A nanobody against a Xanthomonadales SH3 domain-containing protein

The target is an SH3 domain-containing protein from Xanthomonadales, and the sequence used may represent just one domain of it. The site combines aromatic side chains on strands and loops with a neighbouring acidic loop. All structures were computed, and the effect of each edit on binding was judged by a model rather than measured.

Target sequence: MLRAITGTVTRDVDAEDALPLTLQAGDQVRVGQAHPDWPDYFWCDDGGLCAGWVPRSVLQITGMLGIAKVEYCSNHLSARAGDPVRIMWKGDGFPSIWCENRDGDRGWIPYDALDIPPDQGVETQ

Starting nanobody, 115 residues: QVQLQESGGGLVQAGGSLRLSCAASGSILSTNPMTWYRQAPGKQREWVATMNSGGRTAYASSVEGRFTLSRDNAKNTVYLQMNSLKPEDTAVYYCNLKNPAGMYWGQGTQVTVSS

Predicted structure:
Amino acid sequence: MLRAITGTVTRDVDAEDALPLTLQAGDQVRVGQAHPDWPDYFWCDDGGLCAGWVPRSVLQITGMLGIAKVEYCSNHLSARAGDPVRIMWKGDGFPSIWCENRDGDRGWIPYDALDIPPDQGVETQ
Amino acid sequence: QVQLQESGGGLVQAGGSLRLSCAASGSILSTNPMTWYRQAPGKQREWVATMNSGGRTAYASSVEGRFTLSRDNAKNTVYLQMNSLKPEDTAVYYCNLKNPAGMYWGQGTQVTVSS
């Protein structure tokens, strides 16, 4: 039985994102430029209106084409200071953490907006 | 930290034009996608237009051909030129920036189009 991992939101976050990118393993994306401050992230779109920053680790990149190696969603999660959230995934050096709120909604919350108990183990999504 | 400031809203007659501005600090607009959203009273927030990190633009079908994005990198500002305005364009317009760390919003600017 996995131990419950709960963080606490430390400031209000408004992250309503109408057009997030949602990928299953094997899905194709158009791969844009790497971010200059986060060079492991690429701006990607699905050939339509959905787009988001995607970590290199999610993609097999050939030129301007990317194939998702795992599932990934670029959705951001709105939250209020004091809210508990379940930590679904976090990575070393990642600027945001994949979380689930009490309503079952999932999305990225900025690392600097969370207080996480020490020794938290999470799995890669 | 990233801060966004919208300006340029106001009252205009149907068929008129306005130019909205979104000025950023703490992040470079030419490297981050910038999106305009709008919200009319009693309605959900609606995507309007996006300028991606490479400068490519996309528009909602309701505004395509009437609204045009542009960018002034020296001023770190994105503009939304709104022509042929209709009463249904009445809303608070928000600019939004996304980077790998999060999403950032301005305070909004009111656009009111009278018939």
């Amino acid at each position: 039985m996995l131990r419950a991992i709960t963080g606490t939101v430390t400031r209000d976050v408004d992250a309503e994102d109408a057009l997030p990118l949602t990928l299953q393993a094997g899905d194709q994306v158009r791969v844009g430029q790497a971010h200059p401050d986060w060079p492991d992230y690429f701006w990607c779109d699905d050939g339509g209106l959905c787009a988001g920053w995607v970590p290199r680790s999610v993609l097999q990149i050939t030129g301007m084409l990317g194939i998702a190696k795992v599932e990934y969603c670029s959705n951001h999660l709105s939250a209020r200071a004091g809210d508990p959230v379940r930590i679904m995934w976090k990575g070393d050096g990642f600027p945001s953490i994949w979380c689930e709120n009490r309503d079952g909604d999932r999305g990225w919350i900025p690392y600097d907006a969370l207080d996480i108990p020490p020794d938290q183990g999470v799995e890669t999504q | 930290q990233v801060q966004l400031q919208e300006s340029g809203g106001g009252l205009v007659q149907a068929g008129g034009s306005l130019r909205l501005s979104c000025a950023a600090s703490g992040s470079i607009l030419s490297t981050n996608p910038m999106t305009w959203y709008r919200q009319a009273p009693g309605k959900q927030r609606e995507w309007v237009a996006t300028m991606n990190s490479g400068g490519r633009t996309a528009y909602a079908s309701s505004v395509e051909g009437r609204f045009t994005l542009s960018r002034d990198n020296a001023k770190n500002t994105v503009y939304l030129q709104m022509n042929s305005l209709k009463p249904e364009d009445t809303a608070v317009y928000y600019c939004n920036l996304k980077n790998p760390a999060g999403m950032y919003w301005g305070q909004g600017t009111q656009v009111t189009v009278s018939s």

Residues are numbered sequentially along each chain, not by an antibody scheme. In the starting model, the nanobody's CDR1 and CDR3 lay against the target's aromatic residues, including H35, W38, Y41, W43 and W53, while CDR3 and the framework met the acidic loop from D14 to D17. Each trial edited the reference, meaning the best design so far, and was compared with it.

1. M103I, in CDR3, left predicted affinity about the same. The methionine had lain along target A15, E16, D17 and H76, whereas the shorter, branched isoleucine reached only A15 and H76. Meanwhile, target E16 picked up a salt bridge from framework R45 and packing from framework W105, which may have offset the loss. The starting design remained the reference.

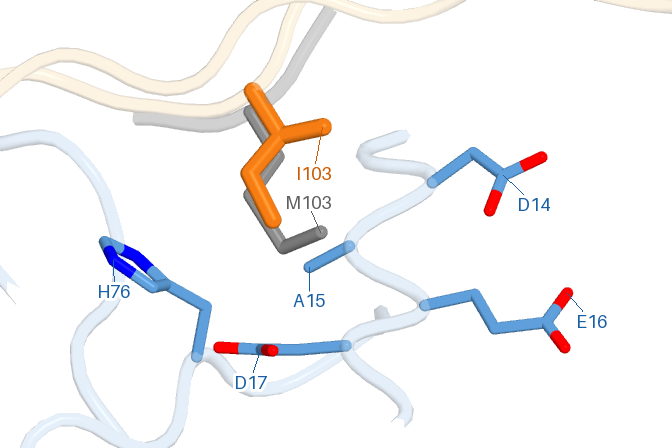
M103I near target A15, E16, D17 and H76, with the old side chain gray, the new one orange and target residues blue, as in all the close-ups. In every panel, a dashed line is a polar contact in that particular model; the text follows the consensus of the predictions, so the two can differ.

2. With P100E, in CDR3, predicted affinity fell sharply. The proline had nestled among target H35, W38, Y41 and W53, with a backbone hydrogen bond to target S96. The model could not place the variant with confidence. Proline's ring stacks well on aromatic faces and restrains its own backbone, so a flexible, charged glutamate was probably a poor substitute on both counts. The edit was dropped.

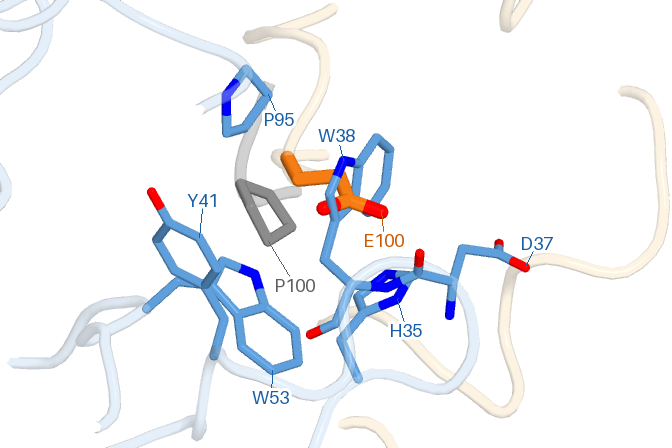
P100E superimposed on the reference pose, with target H35, W38, Y41 and W53.

3. P33Q in CDR1 and N52F in CDR2 together scored below the reference. The binder's proline had packed against target W43 and W53, and glutamine kept only W43. Phenylalanine traded the asparagine's glancing contact with W43 for packing on target L49 and A51. Binder Y37 and K98 also gained hydrogen bonds to the target backbone. Losing the contact between proline and tryptophan may have outweighed these additions, but the two edits could not be separated, and neither was kept.

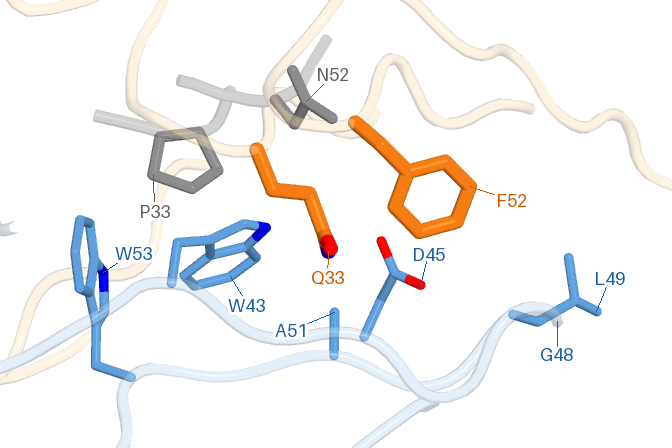
P33Q and N52F beside target W43, L49, A51 and W53.

4. T31N, in CDR1, made no appreciable difference to predicted affinity. Asparagine rested against target P36 just as threonine had, suggesting that either small polar side chain could supply this contact. The reference kept its threonine.

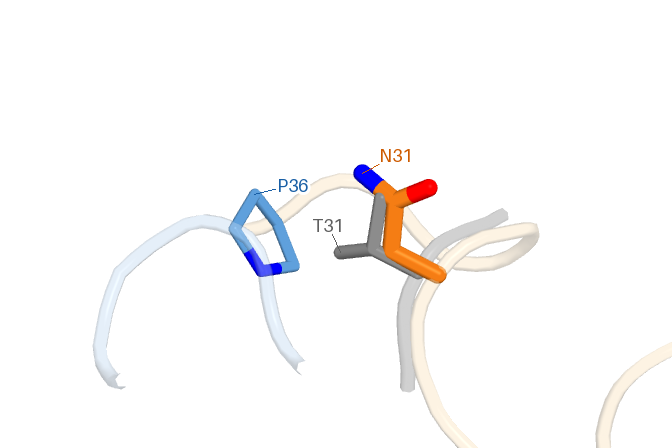
T31N next to target P36.

5. Pairing P33L in CDR1 with S53Y in CDR2 was predicted to diminish binding greatly. No reliable pose emerged to show what became of the proline's packing on target W43 and W53, or of the serine's marginal contact with W43. Both replacements were larger and may have crowded the tryptophans. This second decline with binder P33 replaced hinted at its value, though again it had not been changed alone. The pair was discarded.

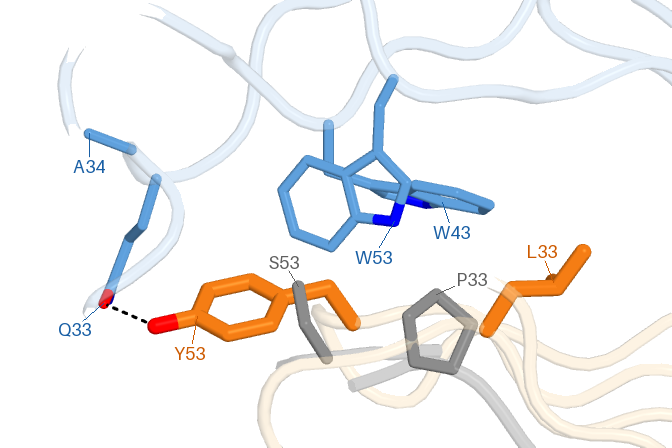
P33L and S53Y with target Q33, A34, W43 and W53.

6. Predicted affinity was much lower with S53M in CDR2 and P100T in CDR3. The serine had only brushed target W43, while the proline had sat within the aromatic cluster. The variant had no dependable binding geometry. Given trial 2, removal of the proline was a plausible cause, although methionine may have contributed. The reference was unchanged.

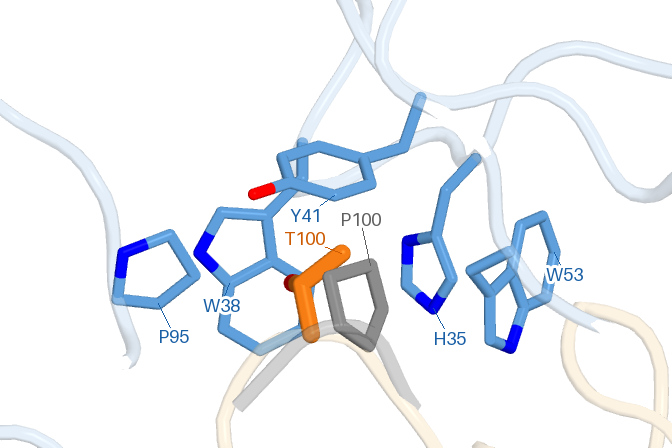
P100T overlaid on the reference pose, among target H35, W38, Y41 and W53.

7. N32G, in CDR1, scored far below the reference. The asparagine had hydrogen-bonded to target H35, and glycine made no persistent contact. Next door, binder P33 lost its packing on target W53. New contacts appeared elsewhere, including binder R56 with the backbone of target G47 and binder A58 with target L49, but did not compensate. The asparagine probably both anchored CDR1 and helped position the proline, a role that flexible glycine could not fill. N32 was retained.

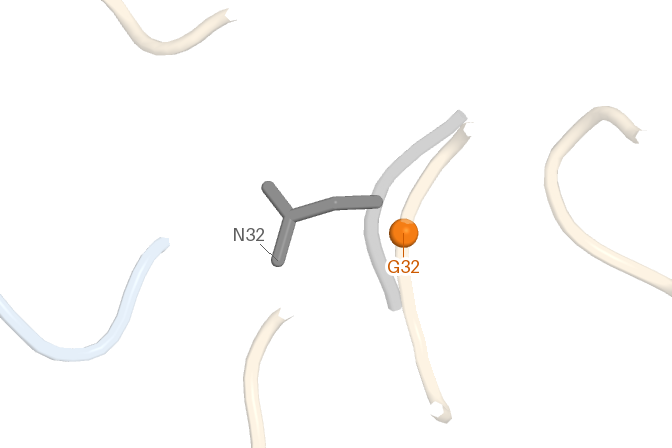
N32G with the earlier binder superimposed on the new pose, where no target residue is near enough to be drawn.

8. Combining S53W in CDR2 with P100D in CDR3 decreased predicted affinity steeply. A bulky indole replaced the serine at the edge of target W43, and a carboxylate replaced the proline among the aromatic rings. The complex was too uncertain for new contacts to be read. Aspartate presumably shared glutamate's difficulty in that nonpolar setting, while the tryptophan's effect remained unknown. Neither edit went forward.

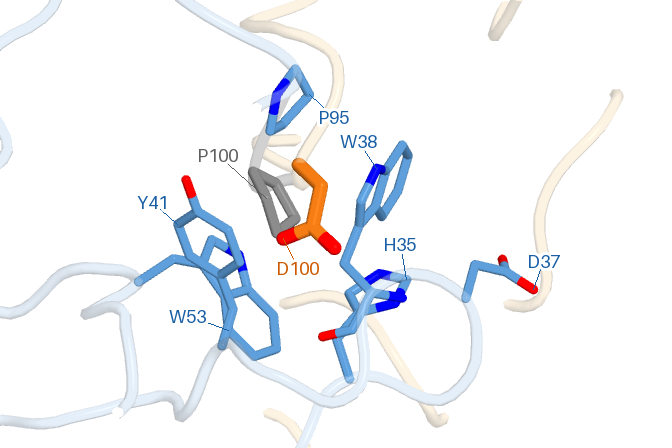
P100D placed on the reference pose, with target H35, W38, Y41 and W53.

9. For A101P, in CDR3, predicted affinity fell a long way. Alanine had packed against target W38, and the variant could not be positioned reliably. Proline removes a backbone NH and restricts the chain, so a second one directly after binder P100 may have distorted the loop. The alanine stayed.

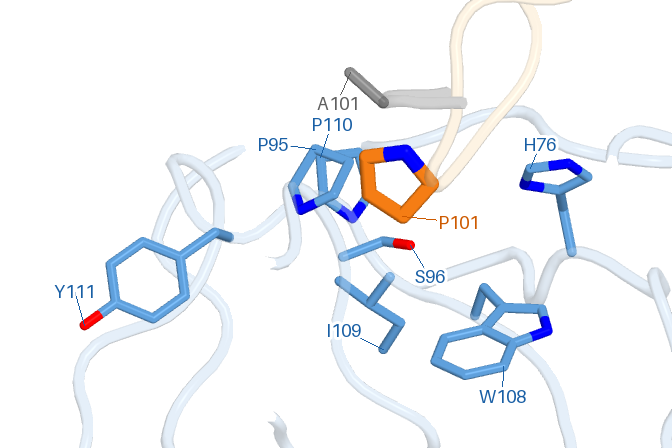
A101P laid over the reference pose, near target H76, P95, S96 and P110.

10. G102R, in CDR3, was predicted to boost binding. Glycine had scarcely reached target H76 and P110, whereas arginine packed on P110 and formed a salt bridge with target D112. Binder A101 also gained packing on target P95, and framework R45 and W105 engaged target E16. Arginine's long aliphatic stem and charged tip suited a proline beside an aspartate, and the gains apparently outweighed the nearby positive charge of target R11. This variant became the reference.

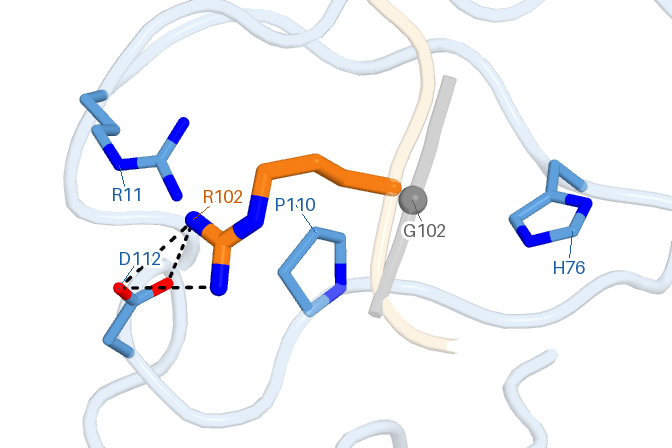
G102R with target R11, H76, P110 and D112.

11. S30P in CDR1 together with P100A in CDR3 scored far below the new reference. The serine had made no lasting target contact, while the proline had still packed on target H35, W38, Y41 and W53. The model gave no trustworthy arrangement for the variant. Alanine is nonpolar but probably lacked the ring surface and rigidity needed here, although the new proline could also have disturbed CDR1. Both edits were dropped.

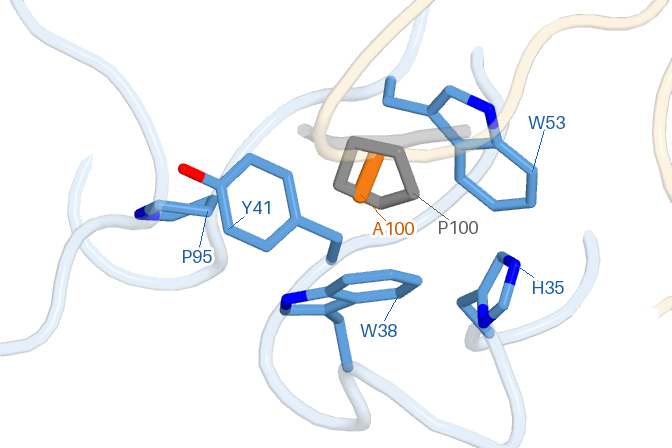
P100A superimposed on the reference pose, amid target H35, W38, Y41 and W53.

12. The adjacent CDR3 edits P100S and A101K lowered predicted affinity markedly. The original pair had covered the aromatic cluster, with alanine against target W38 and P95. No confident placement was found for their replacements. A polar serine and a long, charged lysine seemed ill matched to this largely nonpolar surface, though their separate effects were unknown. The reference stood.

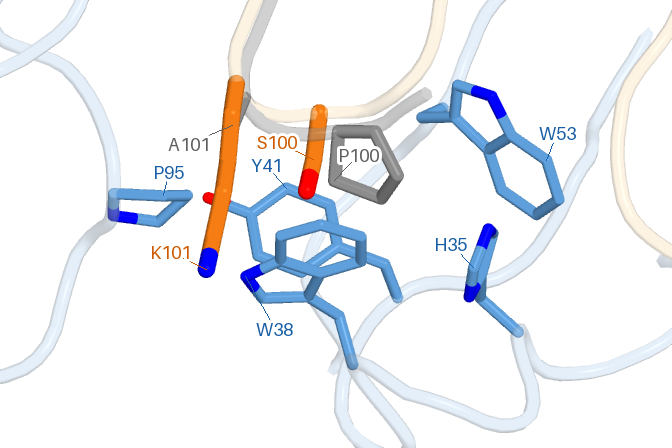
P100S and A101K overlaid on the reference pose, with target H35, W38, Y41, W53 and P95.

13. Predicted affinity decreased with N52V and S53R, both in CDR2. Valine packed on target W43, as asparagine did in the reference. Arginine replaced the serine's faint contacts with target Q33 and W43 by packing against Q33 and hydrogen-bonding to it. Since contacts were kept or added, they did not explain the decline. The pair was set aside.

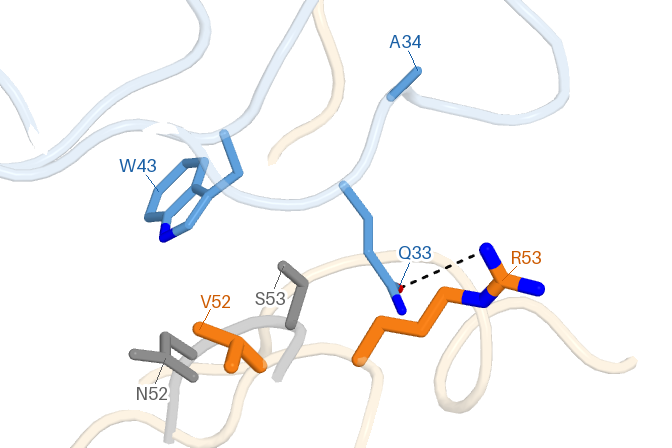
N52V and S53R beside target Q33, A34 and W43.

14. With R56Y in CDR2 and R102Y in CDR3, predicted affinity was lower. Binder R56 had formed a salt bridge with target D45 while lying close to target R30, and its replacement only grazed target R30 and G48. Tyrosine at 102 still packed on target P110, and now packed on and hydrogen-bonded to D112. Binder N99 gained packing on target H35, while binder Y37 lost it on A18. The edits removed like-charge neighbours but also the salt bridges, which may have been worth more. Both arginines were kept.

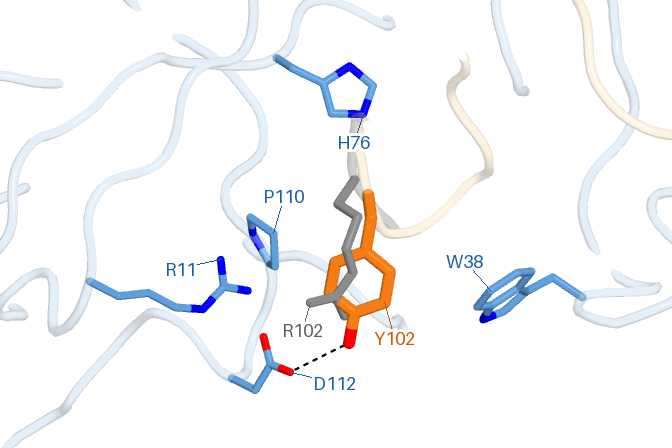
R102Y near target R11, H76, P110 and D112.

15. S53T and A58I, both in CDR2, increased predicted affinity. Threonine packed against target W43 and W53, where serine had made only fleeting contact with Q33 and W43. Isoleucine packed on target L49, which alanine had hardly reached. Each added nonpolar surface beside a hydrophobic partner, a likely source of the gain, though neither was tested alone. The variant became the reference.

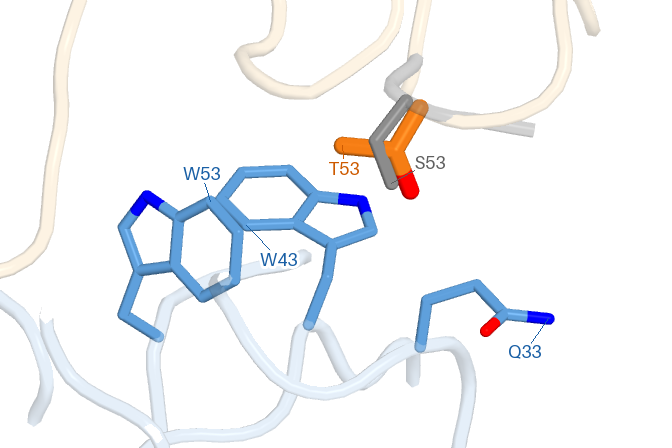
S53T with target Q33, W43 and W53.

16. T53Y in CDR2 combined with P100S in CDR3 was predicted to diminish binding severely. The edits replaced the threonine on target W43 and W53 and the proline in the aromatic cluster, and no credible pose was obtained. This matched every earlier replacement of P100, although the bulk of tyrosine may have added to the cost. Neither edit was kept.

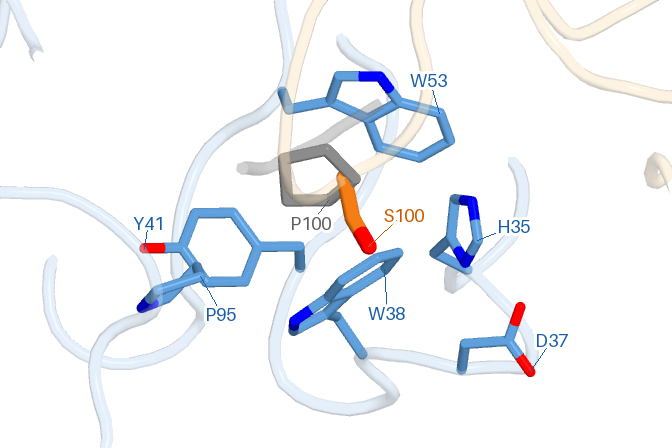
P100S laid over the reference pose, with target H35, W38, Y41 and W53.

The best design overall came from trial 15 and carried S53T, A58I and G102R. Its predicted affinity was far higher than that of the starting nanobody, and its interface was modelled with confidence.

Final sequence: QVQLQESGGGLVQAGGSLRLSCAASGSILSTNPMTWYRQAPGKQREWVATMNTGGRTIYASSVEGRFTLSRDNAKNTVYLQMNSLKPEDTAVYYCNLKNPARMYWGQGTQVTVSS

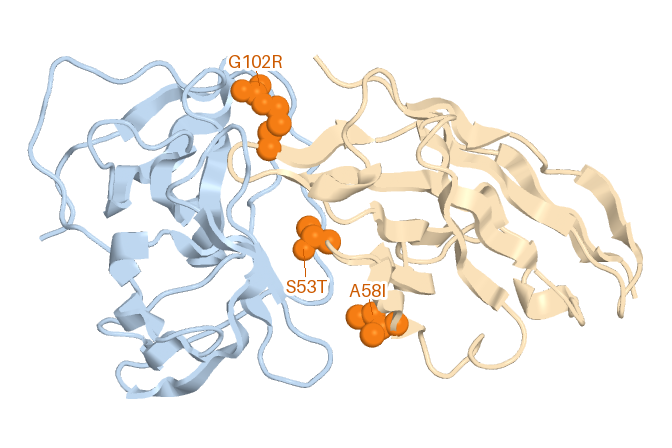
The final complex, with the target pale blue, the binder pale orange and the side chains that differ from the start as orange spheres.

For this target, the predictions favored compact side chains against the aromatic surface. Binder P100 sat among target H35, W38, Y41 and W53, with A101 beside it on W38 and P95. Binder N32 hydrogen-bonded to H35, and P33 lay on target W43 and W53. Single edits supported keeping N32, P100 and A101, while the evidence for P33 came only from paired edits. Threonine at binder position 53 and isoleucine at 58 were favored together, adding modest nonpolar bulk against the tryptophans and target L49.

Around this core, the predictions favored positive charge facing the target's acids, most directly R102 against D112. The final model also paired binder K98 with D17 and binder R45 with D14 and E16, though those positions were never varied. Positions 31 and 103 tolerated the conservative changes tried. The changes to avoid were replacing P100, putting glycine at 32 and putting proline at 101. Large side chains at binder position 53 and replacements of N52 also appeared only in lower-scoring designs, but always alongside another edit.